The target is a bacterial transcriptional regulator of the Crp/FNR family, possibly just one domain of it, and the binder is a nanobody.

Target sequence: MMLLGTMTAEQRVAAFLLNLSTRLKARGYSSAEFVLRMTREEIGSYLGLKLETVSRMFSKLQKAGVVDARSKDIRILDQAGLERV

Starting nanobody: EVQLLESGGGEVQPGGSLRLSCAASGFTLSSNLMSWYRQAPGKQREWVSVINTAGRTSYAESVKGRFTISRDNAKNTLYLQMSSLRAEDTAVYYCARLSPRSSIGSEDSWGQGTLVTVKP

The predicted pose of the binder on its target:
């Protein structure tokens, strides 16, 4: 369960991706490259963020060289960087 | 002192190719987050591509599959290989060294830009 009270939008998106990555690793799947089962709008509803804000945060993480996002395909390019958000 | 010098811009027909270069001095290029941006006349500067210190890359959707960012560590030079060029790719292209979000106090460094014109 994510704590949303003091987290920025960027931190909420990063924590969401890290949580999913960790769960996939625990099940023996790739933790660095995976497919999201949720649209940006659904992620927004889950995180308490508007669609536009979620999209902007994914773009910000891409520009920082931390993730590569292509539709629902996610690659974590910099695990430590994602953890530090 | 940090300097970034772009070159390789010019005029090209639609479908053509160009390779842009960005010679870096005053820092080690491979130890830094490096990016290409572009700015068309009358438009906001837009992100094109990034290469991180591990050499991993990401691209704006509009250029994915057509542009490739790379670097030559021995020459301390960043590249952007552009292919399948379209009229909407016409812009001044800038290379940039970006400070990571967690690195407080350092300013981003930008080159002067190189003009790419794709003829209609």
């Amino acid at each position: 369960m994510m704590l949303l009270g003091t987290m920025t939008a960027e931190q909420r998106v990063a924590a969401f991706l890290l949580n999913l990555s960790t769960r996939l690793k625990a099940r023996g799947y790739s933790s660095a490259e995976f497919v999201l089962r949720m649209t940006r709008e659904e992620i927004g509803s889950y995180l308490g963020l508007k669609l536009e804000t979620v999209s902007r945060m994914f773009s910000k993480l891409q520009k920082a060289g931390v993730v590569d996002a292509r539709s629902k395909d996610i690659r974590i390019l910099d695990q430590a960087g994602l953890e530090r958000v | 002192e940090v300097q970034l010098l772009e070159s390789g811009g010019g005029e090209v027909q639609p479908g053509g190719s160009l390779r842009l270069s960005c010679a870096a001095s005053g820092f080690t290029l491979s130890s830094n987050l490096m990016s290409w941006y572009r700015q068309a006349p009358g438009k906001q500067r837009e992100w094109v591509s990034v290469i991180n210190t591990a050499g991993r890359t990401s691209y704006a959707e509009s250029v994915k599959g057509r542009f490739t960012i790379s670097r030559d560590n021995a020459k301390n030079t960043l590249y952007l290989q552009m292919s399948s060029l379209r009229a909407e790719d016409t812009a001044v292209y800038y290379c940039a060294r970006l400070s990571p979000r967690s690195s407080i106090g350092s300013e981003d460094s930008w080159g002067q830009g190189t003009l790419v014109t794709v003829k209609p």

The site includes a target helix carrying K60 to A64, the loop at G65, strand residues D68, R70 and R75, and the stretch from L77 to V85. Both chains are numbered sequentially, not by an antibody scheme. None of these nanobodies has been made or assayed, so every structure and binding effect is a prediction.

At the start, the binder's CDR2 loop lies against target G65, D68, R75 and L77. Binder L33 in CDR1 meets target A64, framework W47 rests on target Q62 and K63, and R101 in CDR3 forms a salt bridge with target E10. Each variant carries one binder substitution and is compared with the parent, the best design so far.

Q: What does L98R do in CDR3?

A: It is predicted to boost binding, and this variant becomes the parent. The leucine has no lasting contact with the target, whereas the longer arginine reaches target A64. Binder I104 also settles against target K60 and A64, so part of the benefit may come from repositioning the loop.

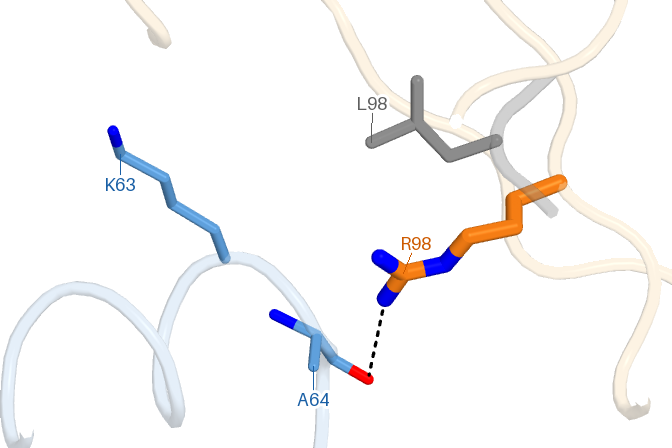
L98R near target K63 and A64, with the old side chain gray, the new one orange and target residues blue. The close-ups each come from a single predicted structure, whose polar contacts are dashed; a bond that most other predictions lack is treated as absent in the text.

Q: How does S35G in CDR1 fare?

A: The substitution is expected to hurt, so S35 stays. Serine only grazes target K63, and glycine makes no stable contact. The larger losses lie elsewhere: binder V50 leaves target G65, and binder I104 leaves target K60 and A64. The serine may help hold these other residues in place.

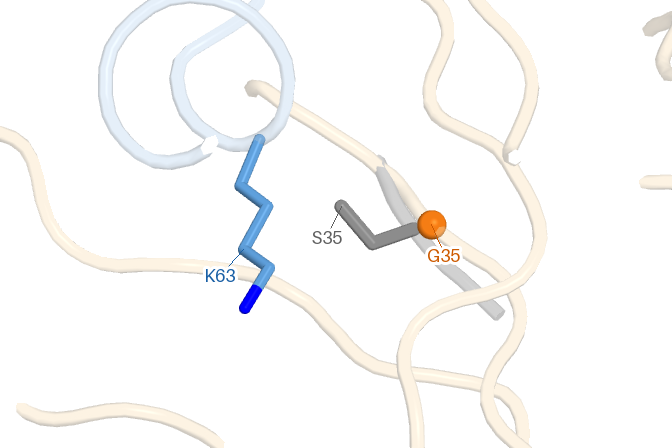
S35G beside target K63.

Q: What about V50S in CDR2?

A: This variant is far inferior by the score and is dropped. Valine sits against target G65, but with serine the nanobody cannot be reliably placed on the target. Glycine leaves its backbone exposed, and a branched, nonpolar side chain probably covers that patch better than a small polar one.

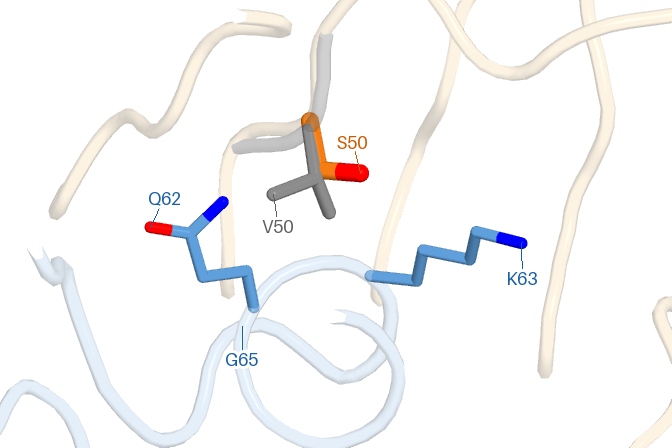
V50S, overlaid on the parent's pose, with target Q62, K63 and G65.

Q: What is the effect of S58I, also in CDR2?

A: It is computed to be strongly unfavorable. Serine fits against target D68 and hydrogen bonds to it, while the isoleucine variant has no dependable binding arrangement. A likely reason is that isoleucine brings extra bulk and no hydrogen bond donor to a charged partner.

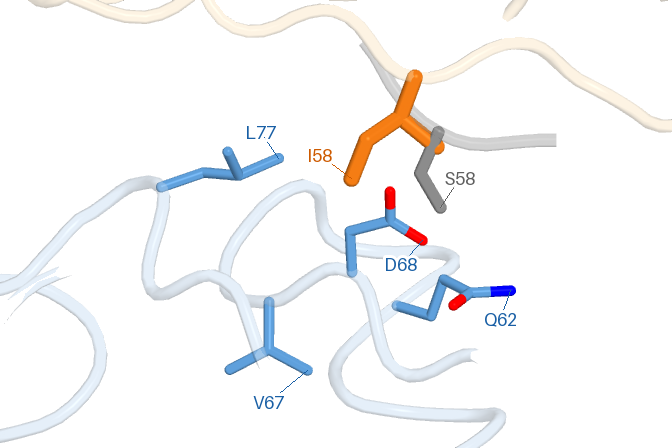
S58I among target Q62, V67, D68 and L77.

Q: And S58N at the same position?

A: Predicted binding again diminishes sharply, and S58 is kept. No trustworthy model of the complex emerges to show what replaces the bond to target D68. Since asparagine is polar too, serine's small size or exact geometry seems to matter.

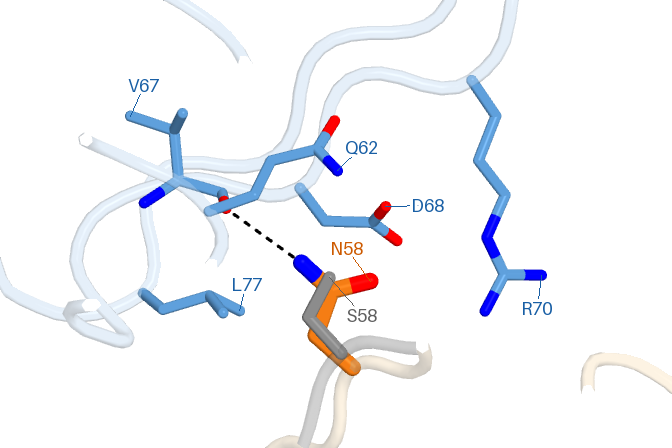
S58N with target Q62, V67, D68, R70 and L77.

Q: How does the neighboring substitution T57I compare?

A: It is about level with the parent by the score, and T57 remains. Both residues hydrogen bond to target R75 through their own backbone, which plausibly explains why the side chain can change.

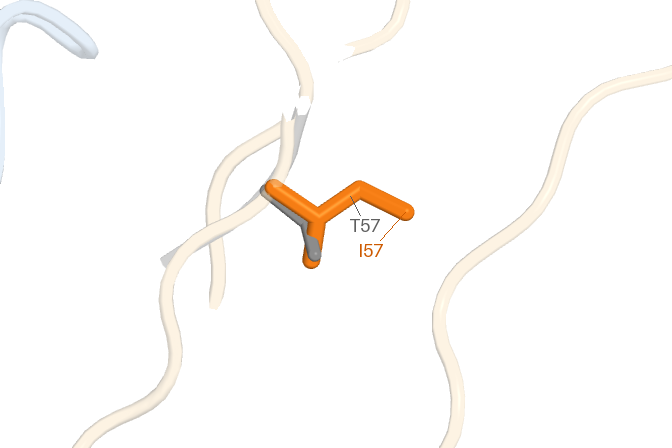
T57I, with no target residue near enough to draw.

Q: What happens with P100Q in CDR3?

A: It is computed to be roughly neutral and is not adopted. Proline only brushes target R84, and glutamine finds no steady partner, so little appears to be at stake.

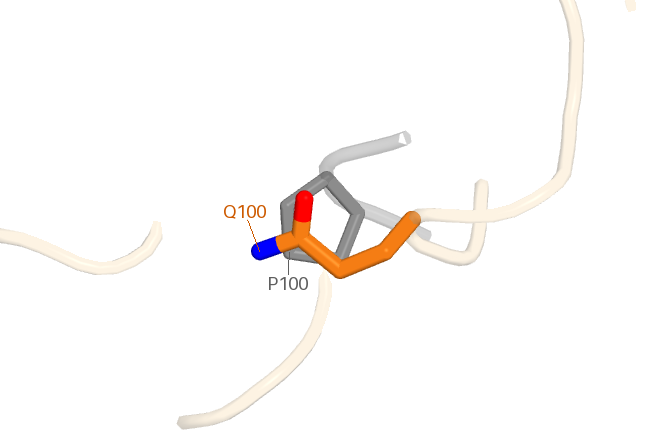
P100Q, with no target residue within drawing range.

Q: What does S35W do in CDR1?

A: It is predicted to diminish binding, and serine is retained. Tryptophan turns a faint touch on target K63 into a hydrogen bond to its backbone, but binder I104 loses target K60 and A64. Glycine costs the same I104 contacts, suggesting that both shrinking and enlarging this residue disturb CDR3.

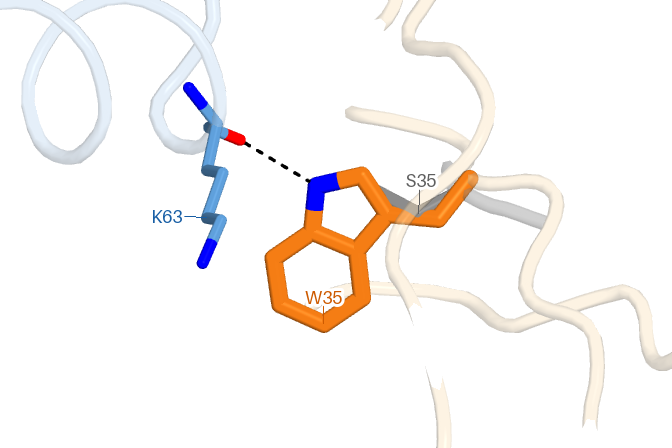
S35W next to target K63.

Q: How does G105S in CDR3 turn out?

A: It is expected to help, and it joins L98R in the parent. Neither glycine nor serine holds a steady target contact here, so the contacts do not explain the gain. Replacing glycine might make the loop less flexible.

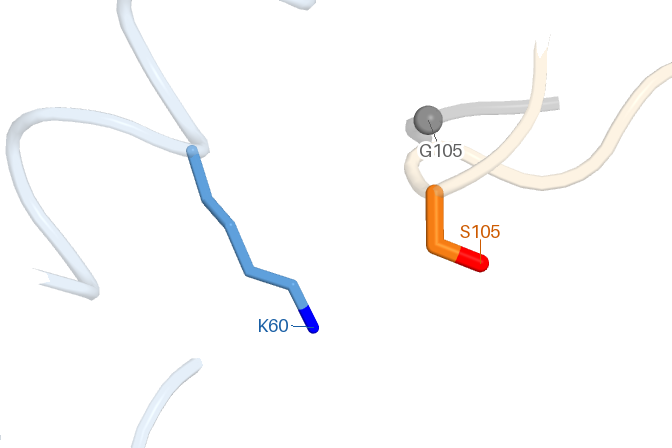
G105S near target K60.

Q: What follows from N52Q in CDR2?

A: The variant is far inferior by the score, so N52 stays. Asparagine hydrogen bonds to the backbone of target G65 and L77, whereas glutamine leaves the nanobody's placement uncertain. It offers the same amide one carbon farther out, which probably overshoots backbone partners that have little freedom to adjust.

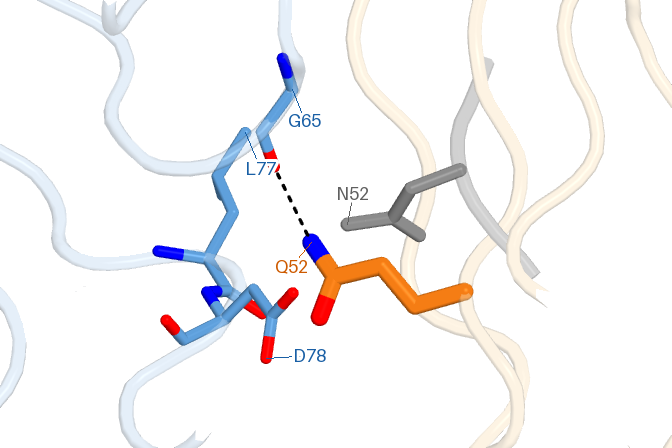
N52Q with target G65, L77 and D78.

Q: What about S105T in CDR3?

A: Predicted binding is essentially unchanged, and the parent keeps serine. Neither residue engages the target steadily, so there seems to be room for the added methyl group but nothing to gain from it.

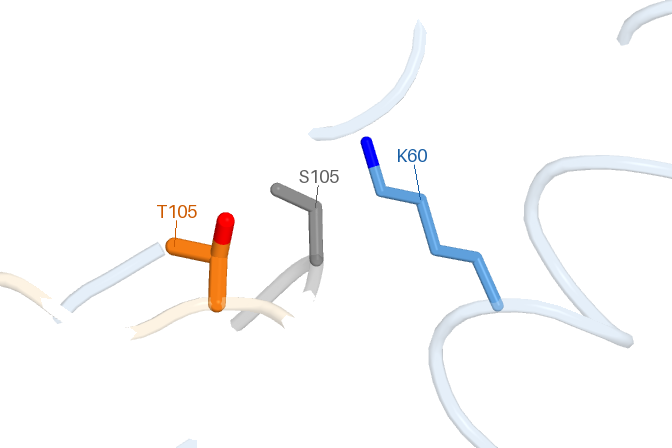
S105T near target K60.

Q: What is the effect of L33Y in CDR1?

A: It is computed to be favorable and is carried forward. Leucine touches only target A64. Tyrosine covers both A64 and G65 and hydrogen bonds to target D78 and R84, its ring and hydroxyl apparently suiting a patch of small residues with a charged rim. Binder R98 also gains a hydrogen bond to the backbone of target A64, and binder I104 reaches target V85, although a salt bridge between binder K64 and target D68 is lost.

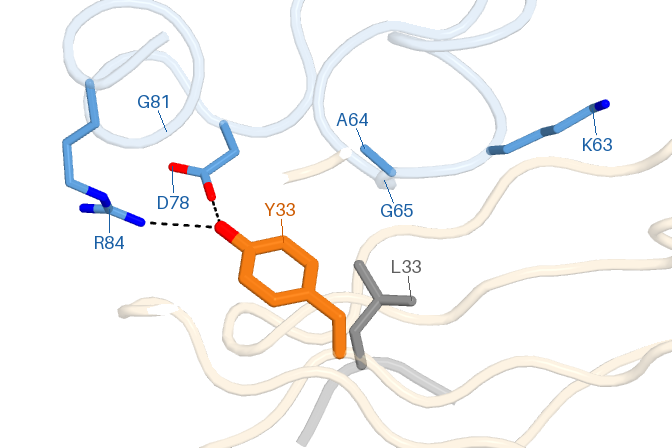
L33Y among target A64, G65, D78 and R84.

Q: How does S105D fare in this parent?

A: It is expected to hurt and is set aside. S105 now lightly touches target E10 and K60. Aspartate lies against K60 and forms a salt bridge with it, but also comes close to the negative E10. The backbone of binder Y59 gains a hydrogen bond to target Q62, while binder Y33 loses its bond to target R84. That loss and the charge repulsion may outweigh the gains.

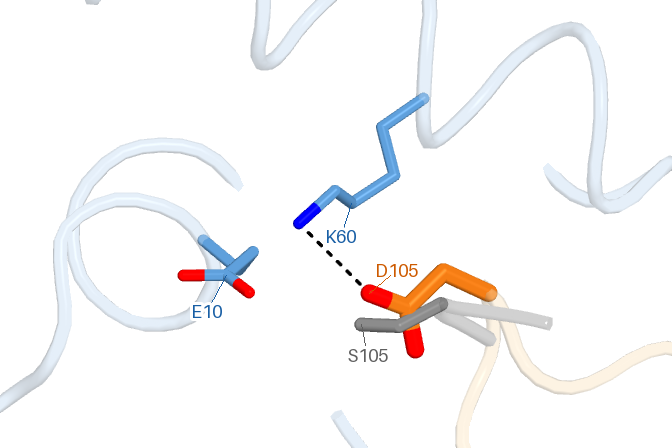
S105D with target E10 and K60.

Q: And S105E?

A: It is predicted to diminish binding greatly, so serine stays. Glutamate rests on target K60 without forming a salt bridge. Binder Y33 again loses its bond to target R84, and binder I104 parts from target V85. Both acidic residues thus appear to unsettle contacts beyond their own position.

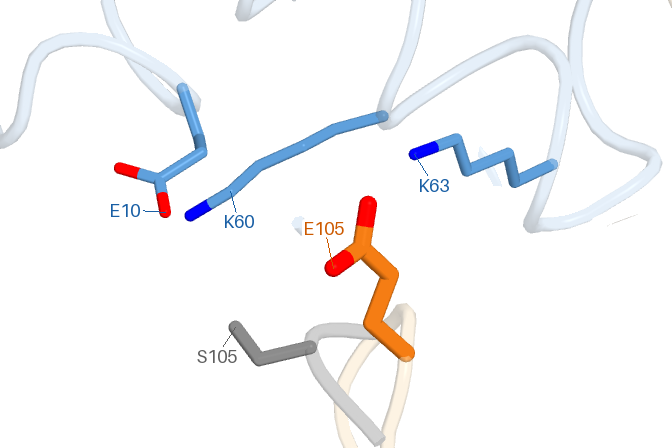
S105E with target E10, K60 and K63.

Q: What does R56V do in CDR2?

A: It is computed to be highly unfavorable, and R56 is kept. Arginine lies along target L77 and hydrogen bonds to its backbone, while valine yields no convincing complex. Valine has no side-chain donor and is probably too short to make the same packing contact.

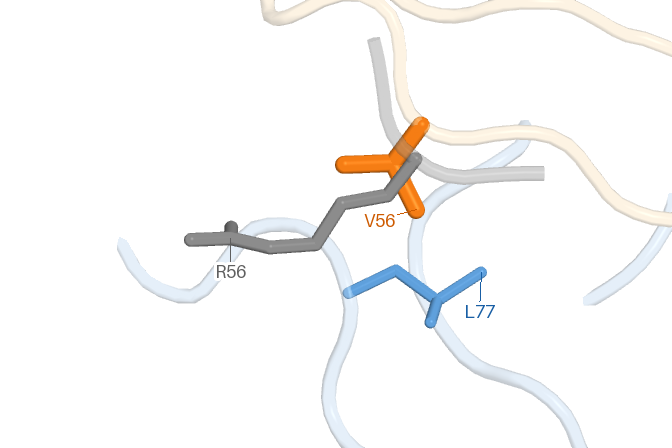
R56V beside target L77.

Q: How does R98K in CDR3 compare?

A: By the score it is much inferior, and arginine remains. R98 presses against target A64 and bonds to its backbone, whereas lysine scarcely reaches it. The bond from binder Y33 to target R84 also disappears. Positive charge alone seems insufficient without arginine's reach and flat, hydrogen-bonding tip.

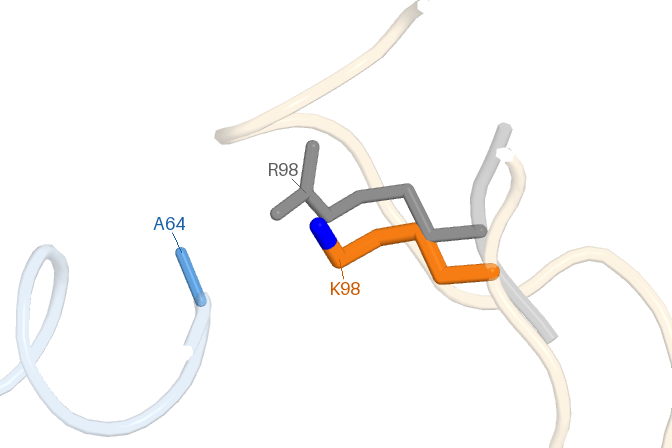
R98K beside target A64.

Q: What does S58N do now that the parent carries Y33 and S105?

A: It is expected to hurt, though by a smaller margin than in the earlier parent, and S58 stays. Asparagine still touches target D68 but hydrogen bonds to target R70 instead, and binder Y33 slips off target G65. This again suggests that serine is the better fit beside D68.

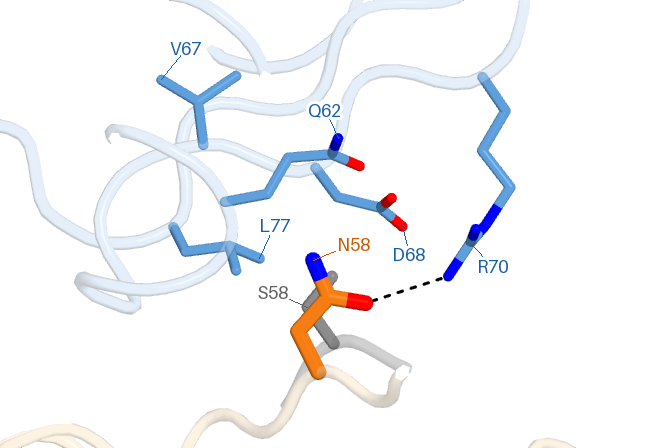
S58N among target Q62, V67, D68, R70 and L77.

The best design overall is L33Y/L98R/G105S. It is far superior to the start by the score, and its interface is predicted with confidence.

Final nanobody: EVQLLESGGGEVQPGGSLRLSCAASGFTLSSNYMSWYRQAPGKQREWVSVINTAGRTSYAESVKGRFTISRDNAKNTLYLQMSSLRAEDTAVYYCARRSPRSSISSEDSWGQGTLVTVKP

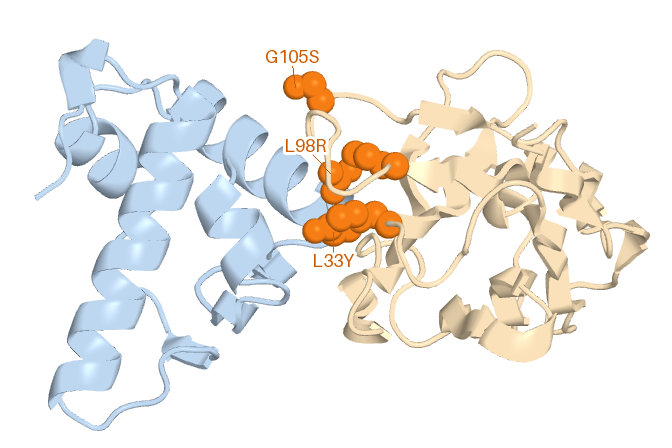
The whole final complex, with the target pale blue, the binder pale orange and the side chains that differ from the start as orange spheres.

The predictions favor a binder that covers target A64 and G65 and hydrogen bonds to the backbone around them. On the binder, that means tyrosine at 33, which also reaches target D78 and R84, and arginine at 98. In CDR2 they favor nonpolar V50 over target G65, the short amide of N52 at the target backbone, long R56 along target L77, and small, polar S58 at target D68. Binder W47 and I104 supply further packing, though neither is varied here.

Binder positions 57 and 100 tolerate the substitutions tried, and 105 does best with serine or threonine. The predictions argue against acidic residues at 105, glycine or tryptophan at 35, and larger side chains at 58. They also warn against treating N52Q or R98K as safe, since similar chemistry with a different length or shape appears to fit this target's backbone poorly.